Researcher: The target is a bacterial TlpA family protein disulfide reductase: MKLTSLLVILLAAAPLRAQTAAPDFTLPDLDGQNYKLSENFGKGPILINFWATWCVPCHAEMKKLKELHEQYQPKGLTILSVSIDDPKTVSKVKGFVNSNRYPFKFLLDTNLEVFKRYHGVNPPLSVLLDKAGRIVFTHMGYRKGDEKKLAKELAKLVP

The starting design is a 75-residue minibinder: SRQEENMRRVKEAIRVAWEERKRYSLEEIGAWLLDRLDEIVGPTDDTDDLYRIAIRFMEILAANKGREAFERLLA

Where do they meet?

Modeller: Every structure and binding outcome here is computed, not measured. The binder's second and third helices cover the target's Trp54, Val56, Pro57, His59 and Ala60, a largely nonpolar patch bordered by its positively charged Lys63, Lys64, Arg143 and Lys144.

Researcher: The first step changes the binder's glutamate 27 to lysine and alanine 54 to methionine. The glutamate rests on the target's Trp54, and the alanine only grazes its Val56. What happens?

Modeller: Predicted affinity rises sharply, and this becomes the baseline for further mutations. Lys27 keeps the contact with target Trp54, and Met54 settles against target Val56, which the binder's Ile55 no longer touches. Methionine probably fills space that alanine leaves empty, though either mutation could contribute.

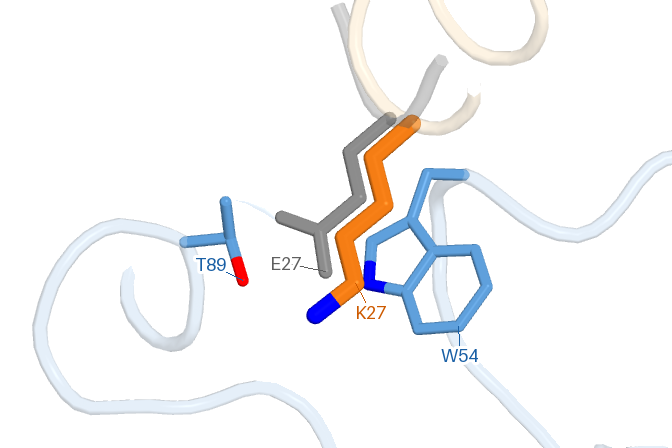
Glutamate 27 to lysine beside target Trp54 and Thr89, with the old side chain gray, the new one orange and target residues blue. Each close-up shows one of several predicted models, with close polar atoms joined by dashes; the description keeps to bonds found in a majority of the models.

Researcher: What about lysine 27 to tyrosine with arginine 56 to phenylalanine? The lysine touches target Trp54, and the arginine sits near the like charge of target Arg143.

Modeller: The predicted effect is strongly negative, and the binder has no reliable placement. Any relief of charge repulsion is apparently outweighed, but no contacts show how.

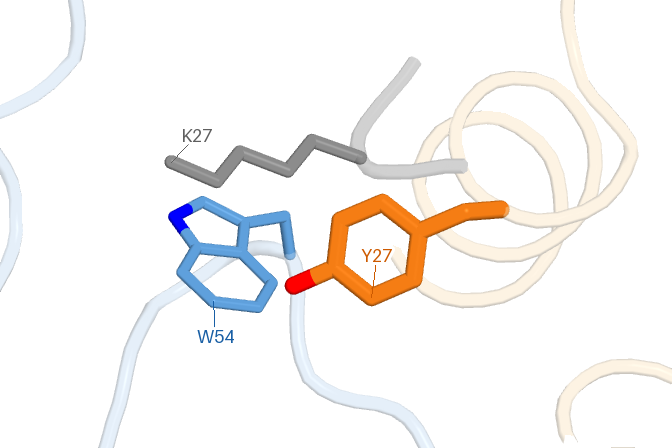
Lysine 27 to tyrosine, overlaid on the baseline pose near target Trp54.

Researcher: Next are leucine 34 to phenylalanine, isoleucine 55 to leucine and glutamate 59 to phenylalanine. On the target, the leucine touches Trp54, Val56 and His59, the isoleucine meets Pro57, and the glutamate forms a salt bridge with Arg143.

Modeller: The modelled interaction gets much weaker, leaving the pose uncertain. Phenylalanine cannot keep that salt bridge, and the reshaped nonpolar side chains may fit poorly.

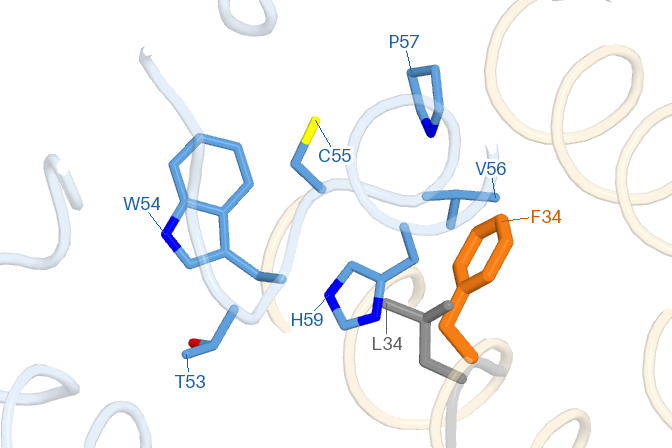
Leucine 34 to phenylalanine, overlaid near target Trp54, Val56 and His59.

Researcher: And asparagine 6 to arginine with methionine 58 to isoleucine? Only the methionine has a steady partner, target Val56.

Modeller: Predicted affinity falls steeply, with no dependable pose. Branched isoleucine may lack methionine's flexible reach, although this step does not separate the two mutations.

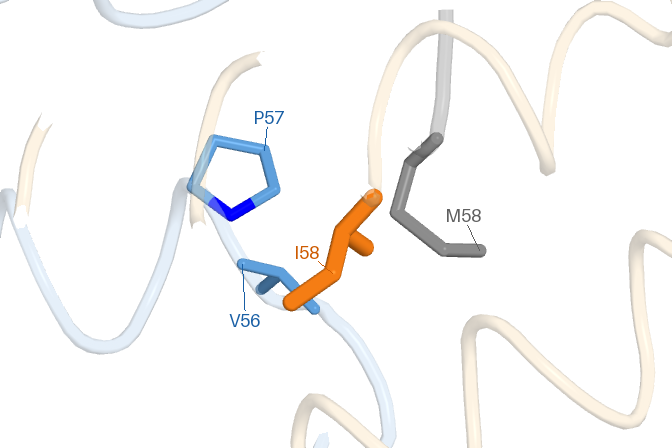
Methionine 58 to isoleucine, overlaid near target Val56 and Pro57.

Researcher: Take leucine 26 to proline, methionine 54 to leucine and lysine 65 to glycine. The methionine lies against target Val56, while the others make no lasting contact.

Modeller: This has a large negative predicted effect, and the placement is unresolved. Proline could disrupt the second helix, glycine could loosen a loop, and leucine may fit the valine less well.

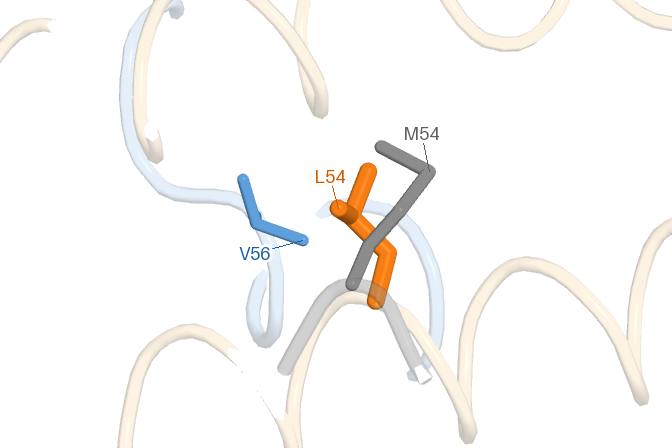
Methionine 54 to leucine, overlaid near target Val56.

Researcher: How about tyrosine 51 to glutamine, methionine 54 to histidine and isoleucine 55 to leucine? The tyrosine spans the target's His59, Ala60 and Lys63, and the others meet its Val56 and Pro57, respectively.

Modeller: The modelled interaction weakens greatly, and no trustworthy arrangement emerges. More polar side chains at 51 and 54 probably cover this greasy surface poorly.

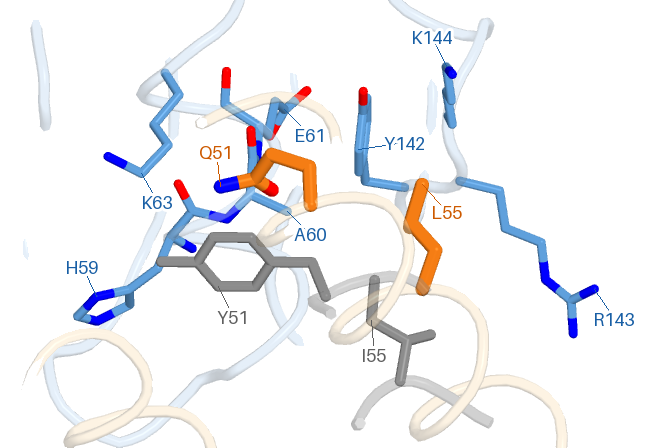
Tyrosine 51 to glutamine and isoleucine 55 to leucine, overlaid near target His59, Ala60, Lys63 and Arg143.

Researcher: Another step combines lysine 27 to leucine, leucine 34 to glutamine and methionine 54 to isoleucine. Together, the original residues cover target Trp54, Val56 and His59.

Modeller: There is a large fall in predicted affinity, and the docking is unclear. Glutamine's amide in place of a hydrophobic leucine is a plausible cause, though the other mutations may matter too.

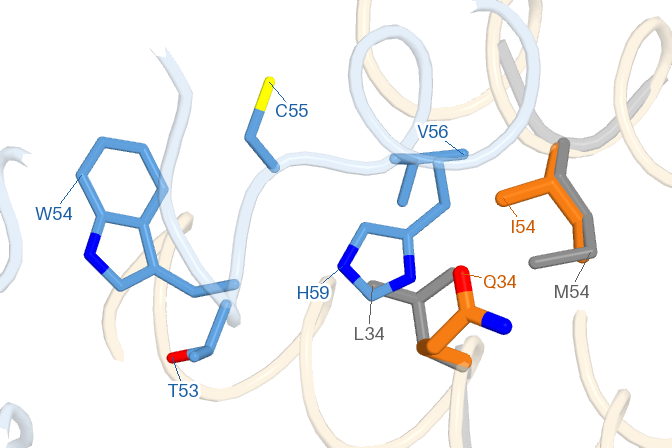
Leucine 34 to glutamine and methionine 54 to isoleucine, overlaid near target Trp54, Val56 and His59.

Researcher: What follows from lysine 27 to phenylalanine, alanine 31 to leucine and glutamate 59 to glutamine? The first two touch target Trp54, and the glutamate pairs with target Arg143.

Modeller: A strongly negative predicted effect, without a settled pose. Added bulk may crowd the tryptophan, and neutral glutamine gives up the charge pairing.

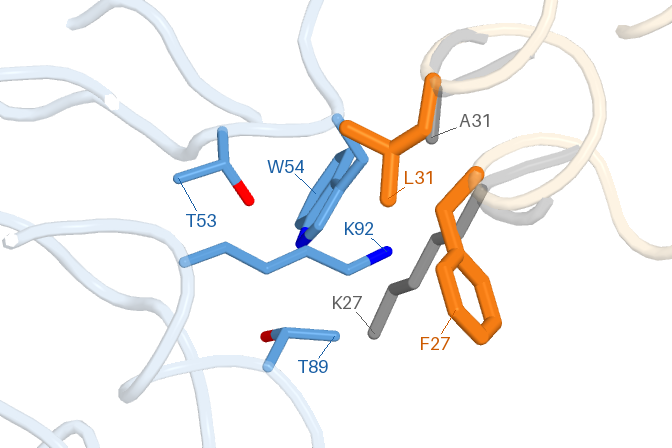
Lysine 27 to phenylalanine and alanine 31 to leucine, overlaid near target Thr53, Trp54, Thr89 and Lys92.

Researcher: Now tryptophan 32 to tyrosine, threonine 47 to proline and tyrosine 51 to leucine. The tryptophan has no regular target partner, the threonine brushes target Lys63, and the tyrosine covers target His59, Ala60 and Lys63.

Modeller: Predicted affinity drops far below the baseline, and the binder's position is doubtful. Losing the broad ring at 51 may cost packing, while the other mutations could disturb the fold.

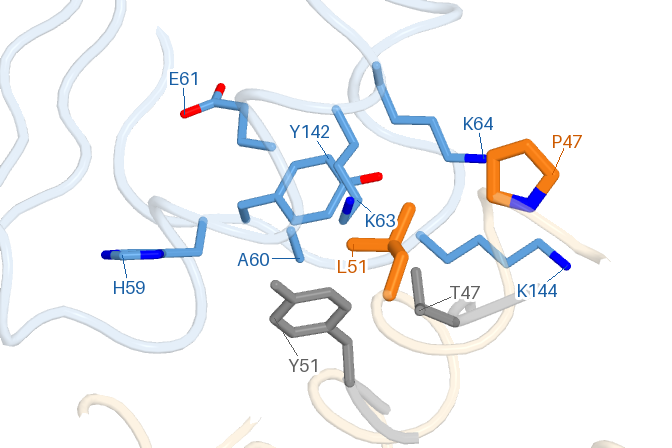
Tyrosine 51 to leucine and threonine 47 to proline, overlaid near target His59, Ala60, Lys63 and Lys64.

Researcher: Suppose tyrosine 51 to leucine comes with lysine 27 to glutamate instead, changing both that ring and a neighbor of target Trp54?

Modeller: The modelled interaction is again much weaker, with no clear pose. Glu27 does sit against the tryptophan in the starting design, so suspicion falls mainly on losing Tyr51, without proof.

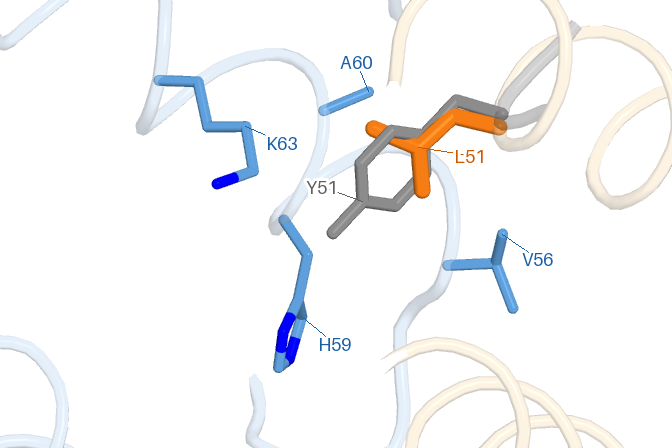
Tyrosine 51 to leucine, overlaid near target Val56, His59, Ala60 and Lys63.

Researcher: What about arginine 9 to glutamate, lysine 22 to glutamate and arginine 52 to aspartate? None of the originals touches the target consistently.

Modeller: Predicted affinity rises, and all three join the baseline. Asp52 lightly contacts target Arg143 and Lys144, and the salt bridge to Lys144 passes from the binder's Asp48 to its Asp49. Glu9 and Glu22 make no steady contact. A more negative binder probably suits the site's positive border, but no single mutation can take the credit.

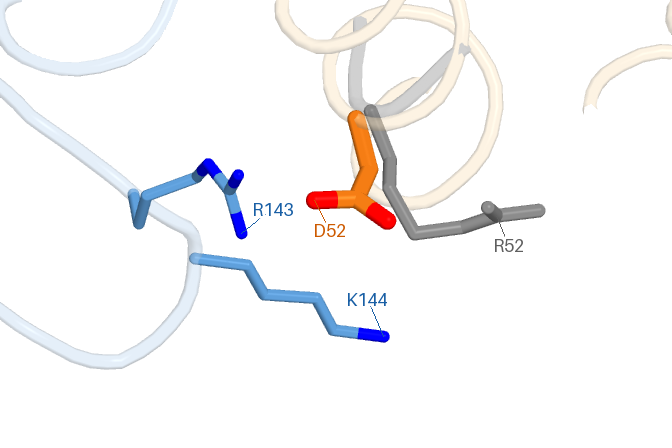
Arginine 52 to aspartate beside target Arg143 and Lys144.

Researcher: Then isoleucine 55 to glutamate with isoleucine 60 to phenylalanine? The first rests on target Pro57, and the second has no stable target contact.

Modeller: The predicted effect is negative and large. Glu55 lies against target Val56 and Pro57, while Phe60 gains no partner. Burying a charge against nonpolar residues is probably costly despite the contact, and phenylalanine might also strain the binder's own packing.

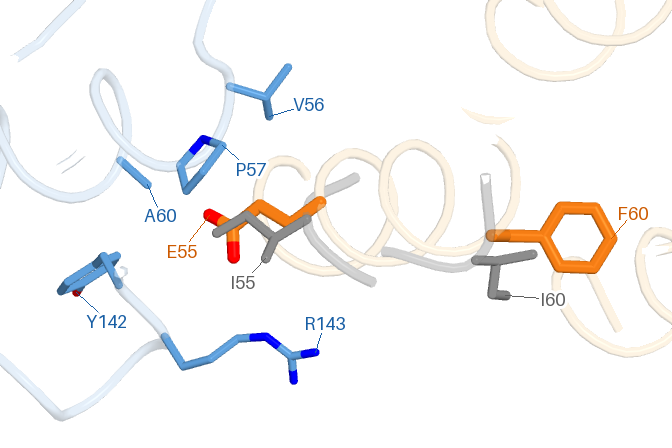
Isoleucine 55 to glutamate and isoleucine 60 to phenylalanine, with target Val56, Pro57 and Arg143.

Researcher: Consider lysine 27 to tyrosine, glycine 30 to tyrosine and leucine 34 to histidine. On the target, the lysine meets Trp54, the glycine skims Trp54 and Val56, and the leucine touches both plus His59.

Modeller: The modelled interaction becomes far weaker, and the complex cannot be placed reliably. There may be no room for a ring at 30, and histidine is a more polar substitute for leucine.

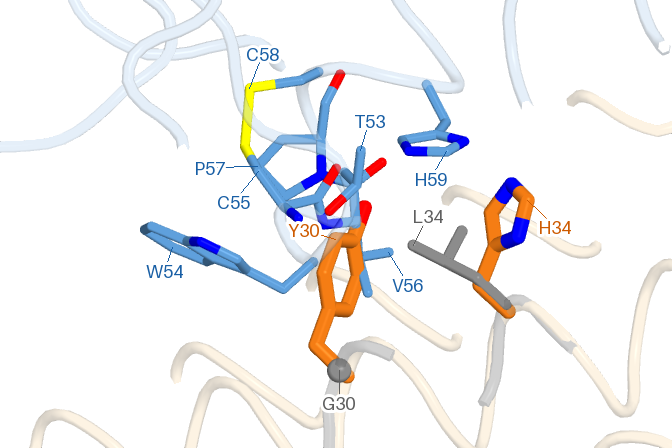
Leucine 34 to histidine and glycine 30 to tyrosine, overlaid near target Trp54, Val56 and His59.

Researcher: And valine 16 to isoleucine with threonine 44 to aspartate? Neither original keeps contact with the target.

Modeller: Predicted affinity is essentially unchanged, so the baseline stays. The new residues do not engage the target either, which probably explains it.

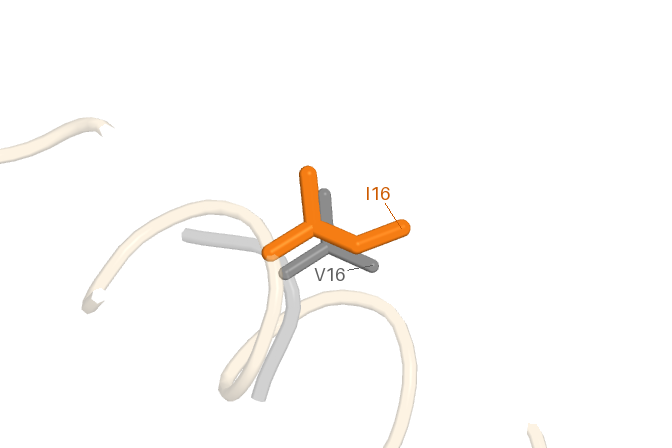
Valine 16 to isoleucine, with no target residue near enough to draw.

Researcher: How do glycine 30 to tyrosine, leucine 34 to phenylalanine and aspartate 49 to glutamate fare? The glycine grazes target Trp54 and Val56, the leucine covers those and His59, and the aspartate pairs with target Lys144.

Modeller: Predicted affinity falls heavily, with the geometry left uncertain. Glutamate preserves the charge, so crowding by the two rings seems the likelier cause.

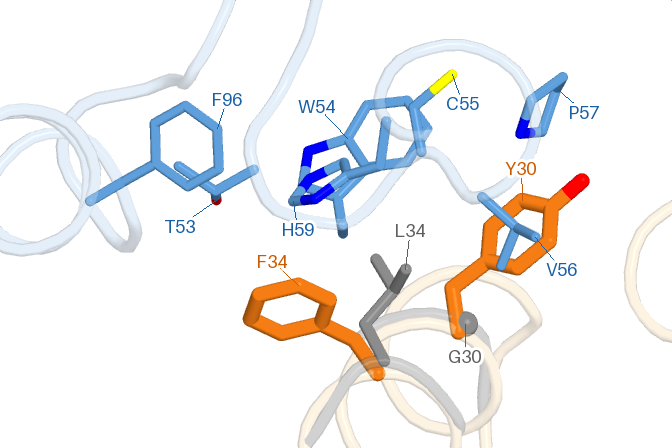
Leucine 34 to phenylalanine and glycine 30 to tyrosine, overlaid near target Trp54, Val56, His59 and Phe96.

Researcher: What of lysine 27 to asparagine with leucine 34 to lysine? Both originals touch target Trp54, and the leucine also reaches its Val56 and His59.

Modeller: The modelled interaction weakens sharply. Asn27 still meets the tryptophan, but Lys34 retains only the histidine. That points to lost hydrophobic packing at 34, though a cost from asparagine remains possible.

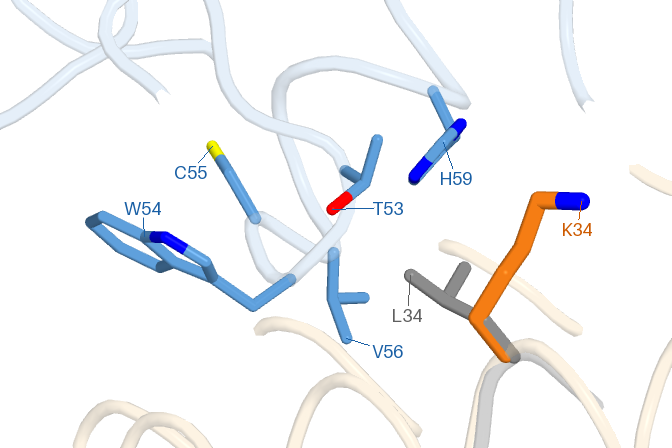
Leucine 34 to lysine beside target Trp54, Val56 and His59.

Researcher: Which design ranks best overall?

Modeller: The one carrying Lys27 and Met54 together with Glu9, Glu22 and Asp52. Its predicted affinity is far above the start's, and its interface is modelled with confidence: SRQEENMREVKEAIRVAWEERERYSLKEIGAWLLDRLDEIVGPTDDTDDLYDIMIRFMEILAANKGREAFERLLA

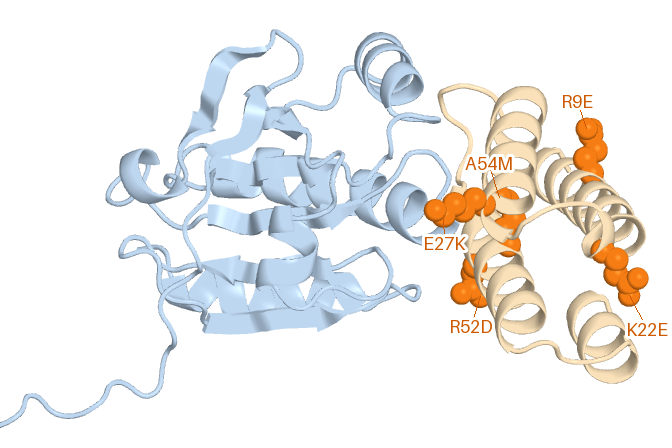
The final complex, with the target pale blue, the binder pale orange and side chains that differ from the start as orange spheres.

Researcher: So what does this target want from a binder?

Modeller: The predictions favor a closely fitted nonpolar center. The binder's Leu34 spans target Trp54, Val56 and His59, flexible Met54 and Met58 meet target Val56, and Ile55 covers target Pro57. Aromatic Tyr51 lies across target His59, Ala60 and Lys63. Beside target Trp54, they favor Lys27 with small residues at 30 and 31.

Around that center they favor acidic side chains: the binder's Asp48, Asp49 and Glu59 pair with target Lys64, Lys144 and Arg143, respectively, with Asp52 nearby.

They disfavor variants with rings at 27, added bulk at 30 or 31, aromatic or polar replacements for Leu34, a charge at 55, or loss of Tyr51, either interface methionine or the Glu59 salt bridge. Because every step combines mutations, these preferences for individual positions remain inferences.